The target is a minor tail protein from Streptosporangiaceae.

Target sequence: MGTLDPTDTATLLRRIAALEKRLRAMQVIMTGGQYAHDESGGNRTVASTGAFLDYTGQPTVSIVVPASGKVRVSGGFSGYNNATGTSTLRVAPVLSGANTAAPTTANSASAAGDNNGAATDPVAVPRSTSRTKVYTDLTPGTTTFKLQGRISSGTTSTHAIQDSWLLVEPLP

Starting binder sequence: MYIKIAKIYDAEDNELYFEQVDYGNGLFIFSIKDEEGSSMSQMAYKTNKPVDIEELFEKKKKQLLADFN

A model of the two together, with the target as the first chain:
Amino acid sequence: MGTLDPTDTATLLRRIAALEKRLRAMQVIMTGGQYAHDESGGNRTVASTGAFLDYTGQPTVSIVVPASGKVRVSGGFSGYNNATGTSTLRVAPVLSGANTAAPTTANSASAAGDNNGAATDPVAVPRSTSRTKVYTDLTPGTTTFKLQGRISSGTTSTHAIQDSWLLVEPLP
Amino acid sequence: MYIKIAKIYDAEDNELYFEQVDYGNGLFIFSIKDEEGSSMSQMAYKTNKPVDIEELFEKKKKQLLADFN
Repeated sequence: MGTLDPTDTATLLRRIAALEKRLRAMQVIMTGGQYAHDESGGNRTVASTGAFLDYTGQPTVSIVVPASGKVRVSGGFSGYNNATGTSTLRVAPVLSGANTAAPTTANSASAAGDNNGAATDPVAVPRSTSRTKVYTDLTPGTTTFKLQGRISSGTTSTHAIQDSWLLVEPLP
Repeated sequence: MYIKIAKIYDAEDNELYFEQVDYGNGLFIFSIKDEEGSSMSQMAYKTNKPVDIEELFEKKKKQLLADFN
């Protein structure tokens, strides 16, 4: 029996194991994040209204969801929708693989115009938006994240998705 | 250029910020921003007609928040 707590060695070993677990989780964060950017320089469009759809060049990444089940997803774009009336353009992530989740408007970044006929054109001002969501309770494993786009109205000639990007970061 | 900001809440009562940027040439940009200042939603509006700035601000705040949710 020393002058200190006689179980100090066992306690220290448990603390070391906990620290090692935390260090491995930090390493996942430092090395597990993935970024994709559509740098083509072209305007991207979605084919029709009313649903989130794939678009050419859509940022897509895959990561391993950590044991925590937590991932931070950030996505954004520059763009516009100039359809007459109030018109929106949205991007949002969709998940597949070990996890499945549909894109939602609540998880979307959006750019809108309120166009009052032919005399009004809000396109001239660049509009860049982004949205970050922390997903929790995900199943550990490889999960693919990609952006999809949605327009409320208009056609392929009224809107553009420019410079869209996606960052996915595992969290401890 | 003139900027006006108000605190707003989304459908889940998260605190957000509504911003109006008045460019002085009839172009307005409205944004919903998070606490870090990132724009999550924006709406562009341009008019050649005189506007009641306070009325426009309140109208677009309601409109953009409804669209955001």

All structures and outcomes described here are model predictions, and none has been tested by experiment.

The binder is altered by Q42L, and its predicted grip on the target is greatly loosened. In the parent, Gln42 lies in the fourth strand, pairs through its backbone with target Ser110 and Ala112, and rests against target Thr129. The mutant has no reliable bound structure. Since leucine offers the same backbone groups, the loss suggests that this site prefers a polar side chain.

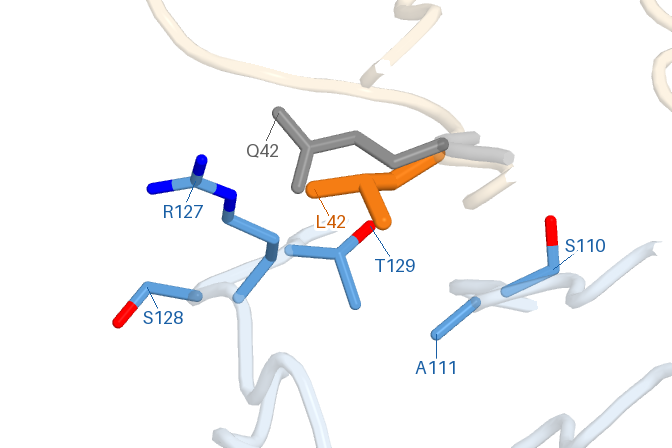
Q42L, with the old side chain in gray, the new one in orange, and target Ser110, Ala111, Arg127, Ser128 and Thr129 in blue. Only one of the repeated predictions is pictured each time, with dashes for its possible hydrogen bonds; only those that persist from model to model count as bonds in the text.

In a word, the prediction for S39N/Q42H/A44S/Q63H is worse. Binder Asn39 adds a hydrogen bond to the backbone of target Ser128, and His42 preserves the strand pairing while reaching target Ala111 and Arg127. However, binder Ser44 lacks alanine's backbone bond to target Ala112 and its packing against Pro122 and Arg127. In the binder's helix, His63 touches target Thr86 without glutamine's hydrogen bond. These losses may outweigh the gains, although no single swap can be blamed.

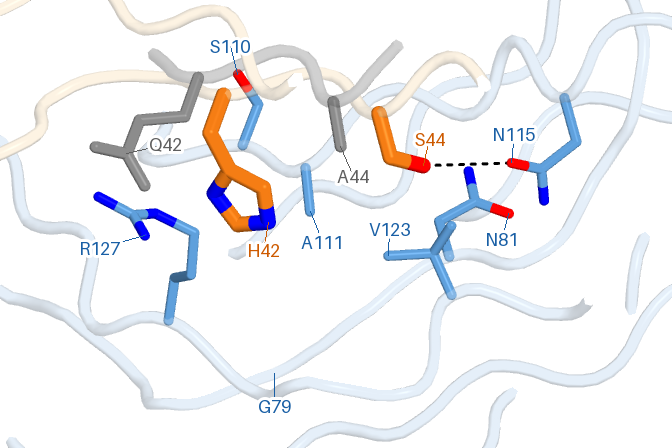
Q42H and A44S near target Ser110, Ala111, Asn115 and Arg127.

L27M/M43I/Y45M/F68W appears to impair predicted binding severely. In the parent, Leu27, Met43, Tyr45 and Phe68 lie against target Val125, Ala112, Asp114 and Arg131, respectively. The replacements are all hydrophobic but differ in shape, and the model can no longer place the binder with confidence. Greasy character alone seems insufficient.

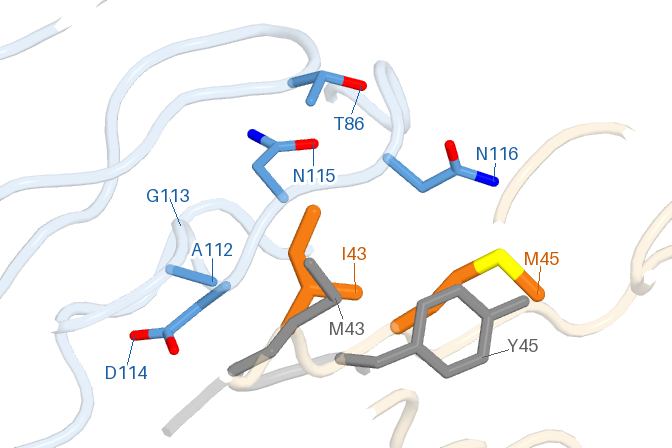
M43I and Y45M near target Thr86 and Ala112 through Asn116.

With Y45G, the binder's modelled hold on the target becomes far weaker. The parent's Tyr45 covers target Asp114 from the fourth strand. Glycine removes the ring and makes the backbone more flexible, and either effect could explain why no dependable complex emerges.

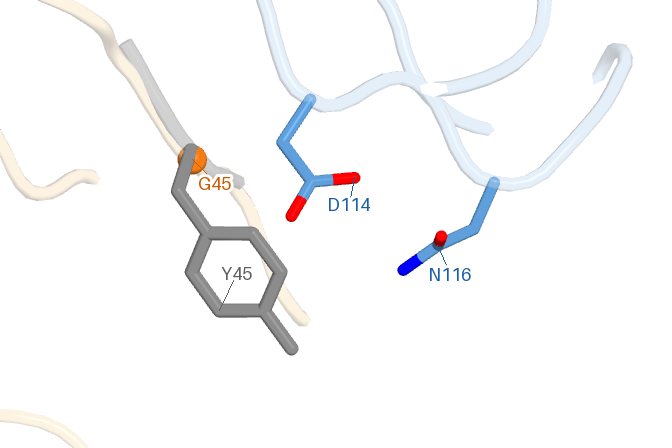
Y45G superimposed on the parent's pose, beside target Asp114 and Asn116.

The computed verdict on S41L is better. Binder Ser41 hydrogen-bonds to target Ser110, whereas Leu41 packs against it. Farther along the same strand, binder Lys46 gains a backbone bond to target Asp114, although binder Leu27 draws away from target Val125. Leucine probably covers more surface and favors the extended strand, repaying the loss of a small polar contact. This mutant becomes the parent.

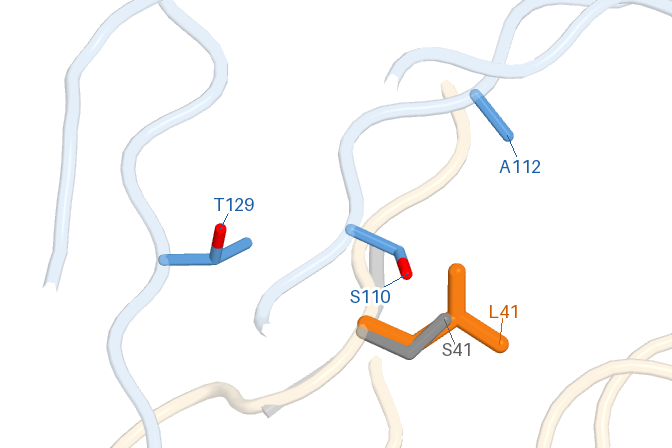
S41L beside target Ser110, Ala112 and Thr129.

Y23V/M40E/K46Y/Q63M is predicted to harm binding badly, leaving no credible bound arrangement. The parent's Met40 pairs with target Ser110 and lies against Arg131, while its Lys46 pairs with target Asp114. Binder Gln63 only grazes target Thr86, and Tyr23 makes no consistent contact. Glutamate at 40 might seem a natural partner for the arginine, but any such attraction fails to rescue this combination.

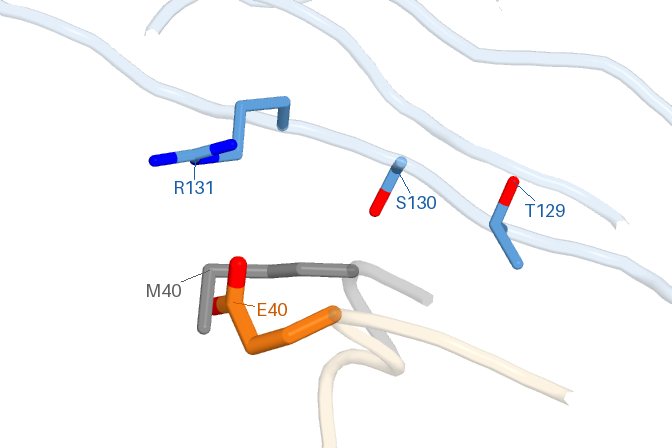
M40E superimposed on the parent's pose, near target Thr129, Ser130 and Arg131.

After S38T/S39K/K60L/F68K, the predicted grip is much looser, and the binder's placement is uncertain. The parent's loop residues Ser38 and Ser39 sit at target Ser130, with Ser39 bonded to its backbone. From the binder's helix, Lys60 brushes target Asp114 and Phe68 meets target Arg131. The swaps remove a positive charge near the aspartate and put one near the arginine. Both changes are plausibly unfavorable, but neither is isolated here.

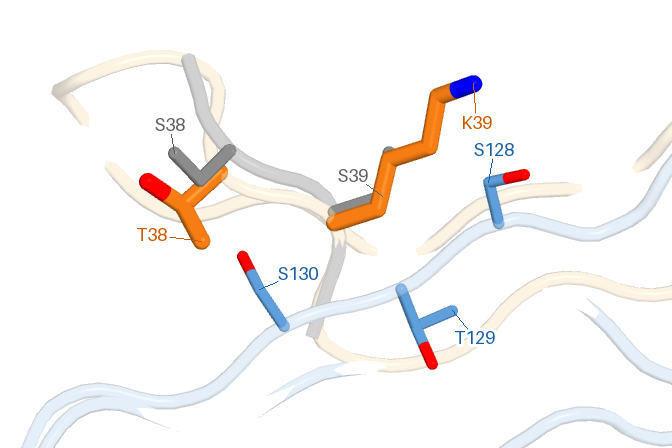
S38T and S39K superimposed on the parent's pose, near target Ser128, Thr129 and Ser130.

Summed up in a word, the prediction for L27I is neutral. In the binder's third strand, Leu27 only skims target Val125, and Ile27 settles against target Val123 instead. One modest hydrophobic contact seems as useful as the other, and the parent is retained.

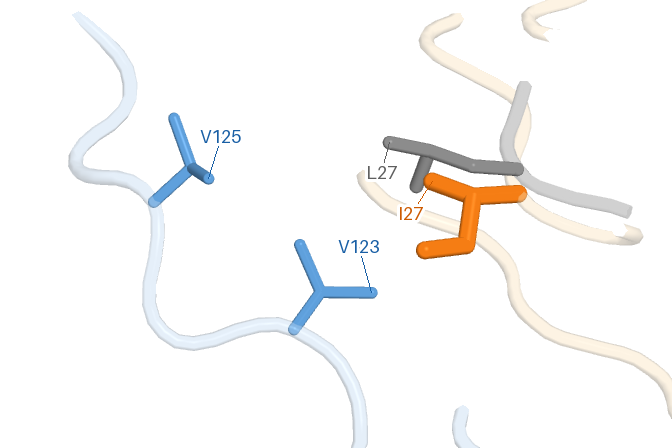
L27I beside target Val123 and Val125.

L27E/Y45D/K46Q/F68M appears to weaken computed binding sharply, with no trustworthy complex. In the current parent, Tyr45 lies over target Asp114 and Asn116 and hydrogen-bonds to the latter. Aspartate gives up that ring and brings a negative charge toward the target's own. The binder also puts glutamate near target Val125, loses the charge at 46 and loses the ring facing target Arg131, so several causes are possible.

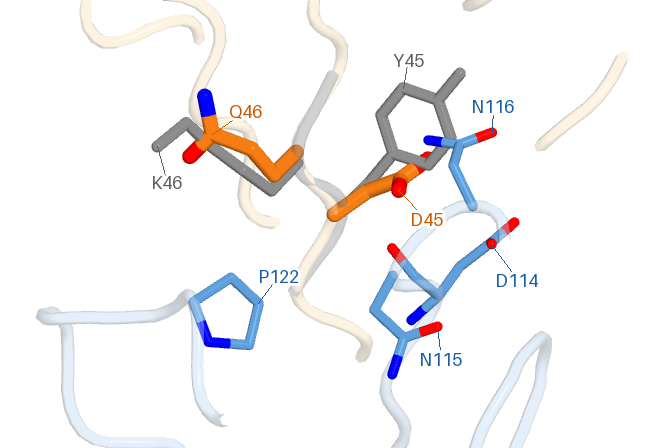
Y45D and K46Q superimposed on the parent's pose, near target Asp114, Asn115, Asn116 and Pro122.

Changing the binder by K60S greatly loosens its predicted hold, and the model finds no convincing pose. Binder Lys60 makes only glancing contact with target Asp114 in this parent, too little to explain so large an effect. It does form a salt bridge there in the starting design, so its charge may still matter. Serine may also support the helix less well.

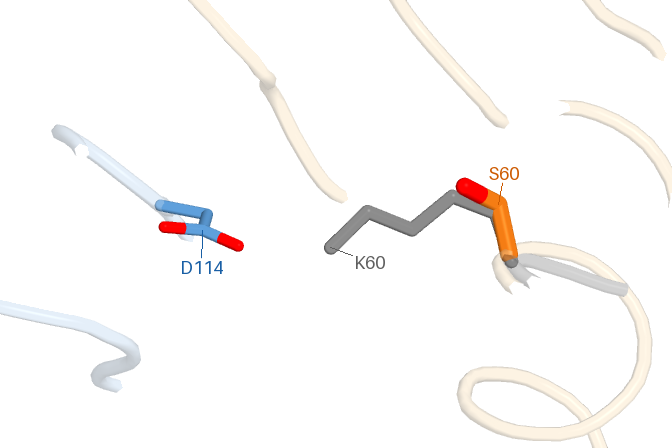
K60S superimposed on the parent's pose, beside target Asp114.

For L27I/K46L/A66K/F68L, the model's one-word answer is better. Binder Leu46 keeps the backbone bond to target Asp114, adds another to Asn116 and packs against Asn115. Binder Thr47 and Asn48 now bond to the backbones of target Asn116 and Gly117, lengthening the interface. Binder Leu68 still lies against target Arg131 and gains a hydrogen bond to it through its own backbone, while binder Asp67 loses its salt bridge with target Arg90.

Binder Ile27 scarcely reaches the target, and Lys66 has no lasting contact. The longer strand pairing is a plausible source of the gain, but only L27I has been tried alone, and it was neutral. All four swaps pass into the new parent.

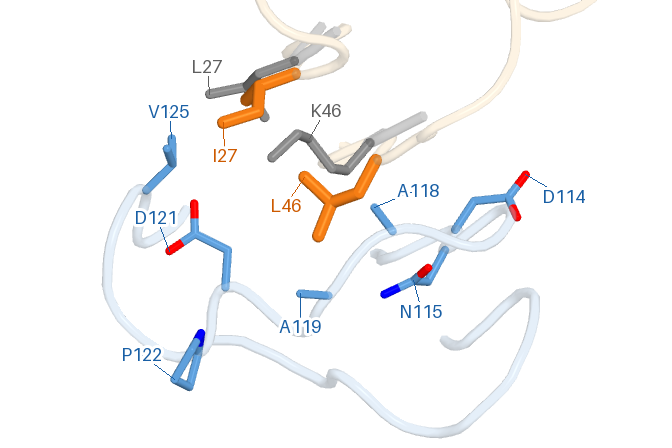
K46L and L27I near target Asp114, Asn115, Pro122 and Val125.

M40I/T47V/N48R/Q63N appears to reduce predicted affinity. Binder Ile40 keeps methionine's contacts, Arg48 retains the bond to target Gly117, and Asn63 loses only a faint touch with target Thr86. Binder Val47 resembles threonine in shape but lacks its hydroxyl, and the hydrogen bonds from this position to target Asn116 disappear. So do the bond from binder Leu46 to that residue and the salt bridge from binder Lys60 to target Asp114. The end of the paired strand may be fraying.

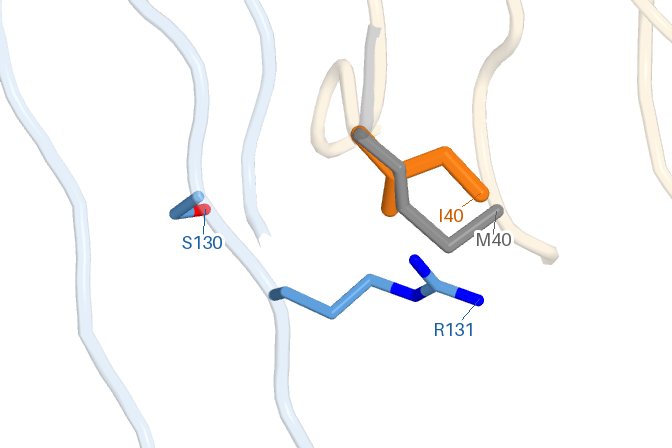
M40I beside target Ser130 and Arg131.

The swap L68T leaves the binder's expected grip far looser, with no reliable docked structure. The parent's Leu68, at the end of the helix, packs against target Arg131 and bonds to it through the backbone. Phenylalanine also makes the packing contact, so threonine is probably too short and polar to cover the arginine's hydrocarbon stem. It is also a poorer helix former.

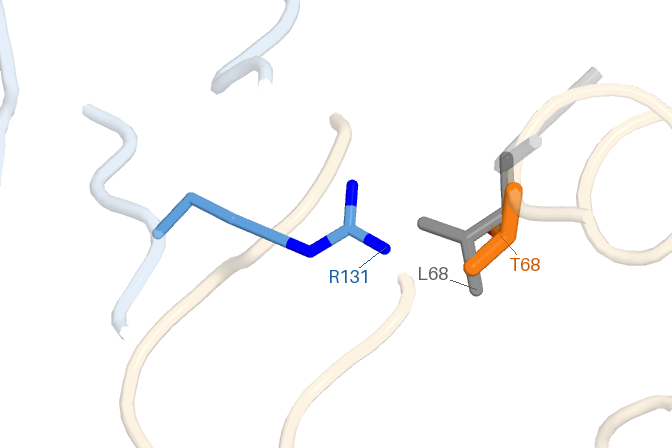
L68T superimposed on the parent's pose, beside target Arg131.

The forecast for M40P is much worse. Binder Pro40 retains a backbone bond to target Ser110 and still touches Arg131. The losses lie elsewhere: binder Met43 leaves target Asp114, Asp67 loses its bond to target Arg90, and Leu68 no longer packs against target Arg131. Proline's rigid ring may distort the start of the strand and displace the helix.

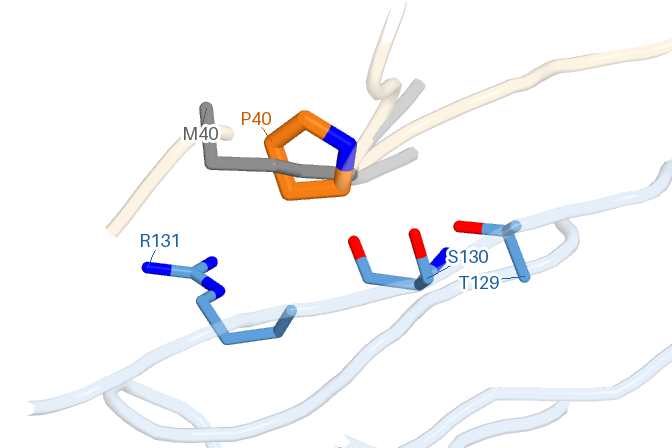
M40P near target Thr129, Ser130 and Arg131.

D13N/M40L/L46K/N48K appears to damage modelled binding heavily. Binder position 13 stays clear of the target, and Leu40 reproduces methionine's contacts. Binder Lys46 keeps its pairing with target Asp114 but trades Asn115 and Asn116 for Ala118, Asp121 and Val123. Binder Lys48 loses the bond to target Gly117, while Thr47 loses its bond to the backbone of target Asn116. The binder's C-terminal contacts also thin out. This pattern supports the value of the extended pairing without singling out one swap.

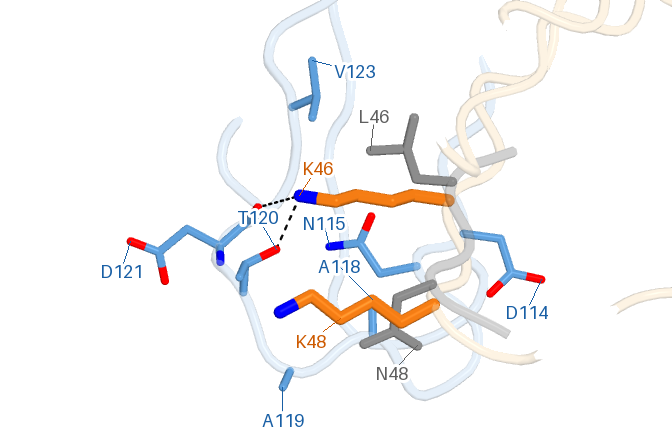
L46K and N48K near target Asp114, Asn115, Ala118, Asp121 and Val123.

The best design overall carries L27I/S41L/K46L/A66K/F68L. It is predicted to bind far better than the starting design, with a confidently modelled interface.

Final binder sequence: MYIKIAKIYDAEDNELYFEQVDYGNGIFIFSIKDEEGSSMLQMAYLTNKPVDIEELFEKKKKQLLKDLN

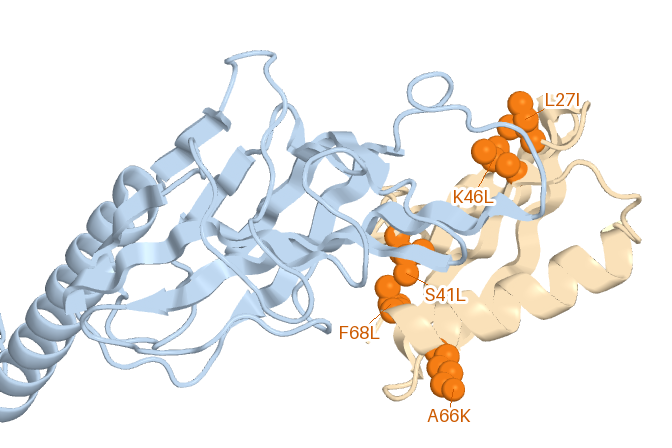
The final complex, with the target in pale blue, the binder in pale orange and the side chains that differ from the start as orange spheres.

The predictions favor a binder that lays a strand along target Ser110 through Asn116, paired through the backbone at binder positions 40, 42, 44 and 46. Single swaps support leucine over serine at 41, polar glutamine over leucine at 42, and tyrosine over glycine at 45. The better combinations have small alanine at 44, leucine at 46, and hydrogen-bonding threonine and asparagine at 47 and 48 to engage target Asn116 and Gly117, though these choices are not tested individually.

On the binder's helix, the model prefers lysine at 60, near target Asp114, and a sizeable hydrophobic residue such as leucine or phenylalanine at 68, against target Arg131. Position 27 accepts leucine or isoleucine. The predictions argue against proline or glycine in the pairing strand, and against short polar residues at 60 and 68.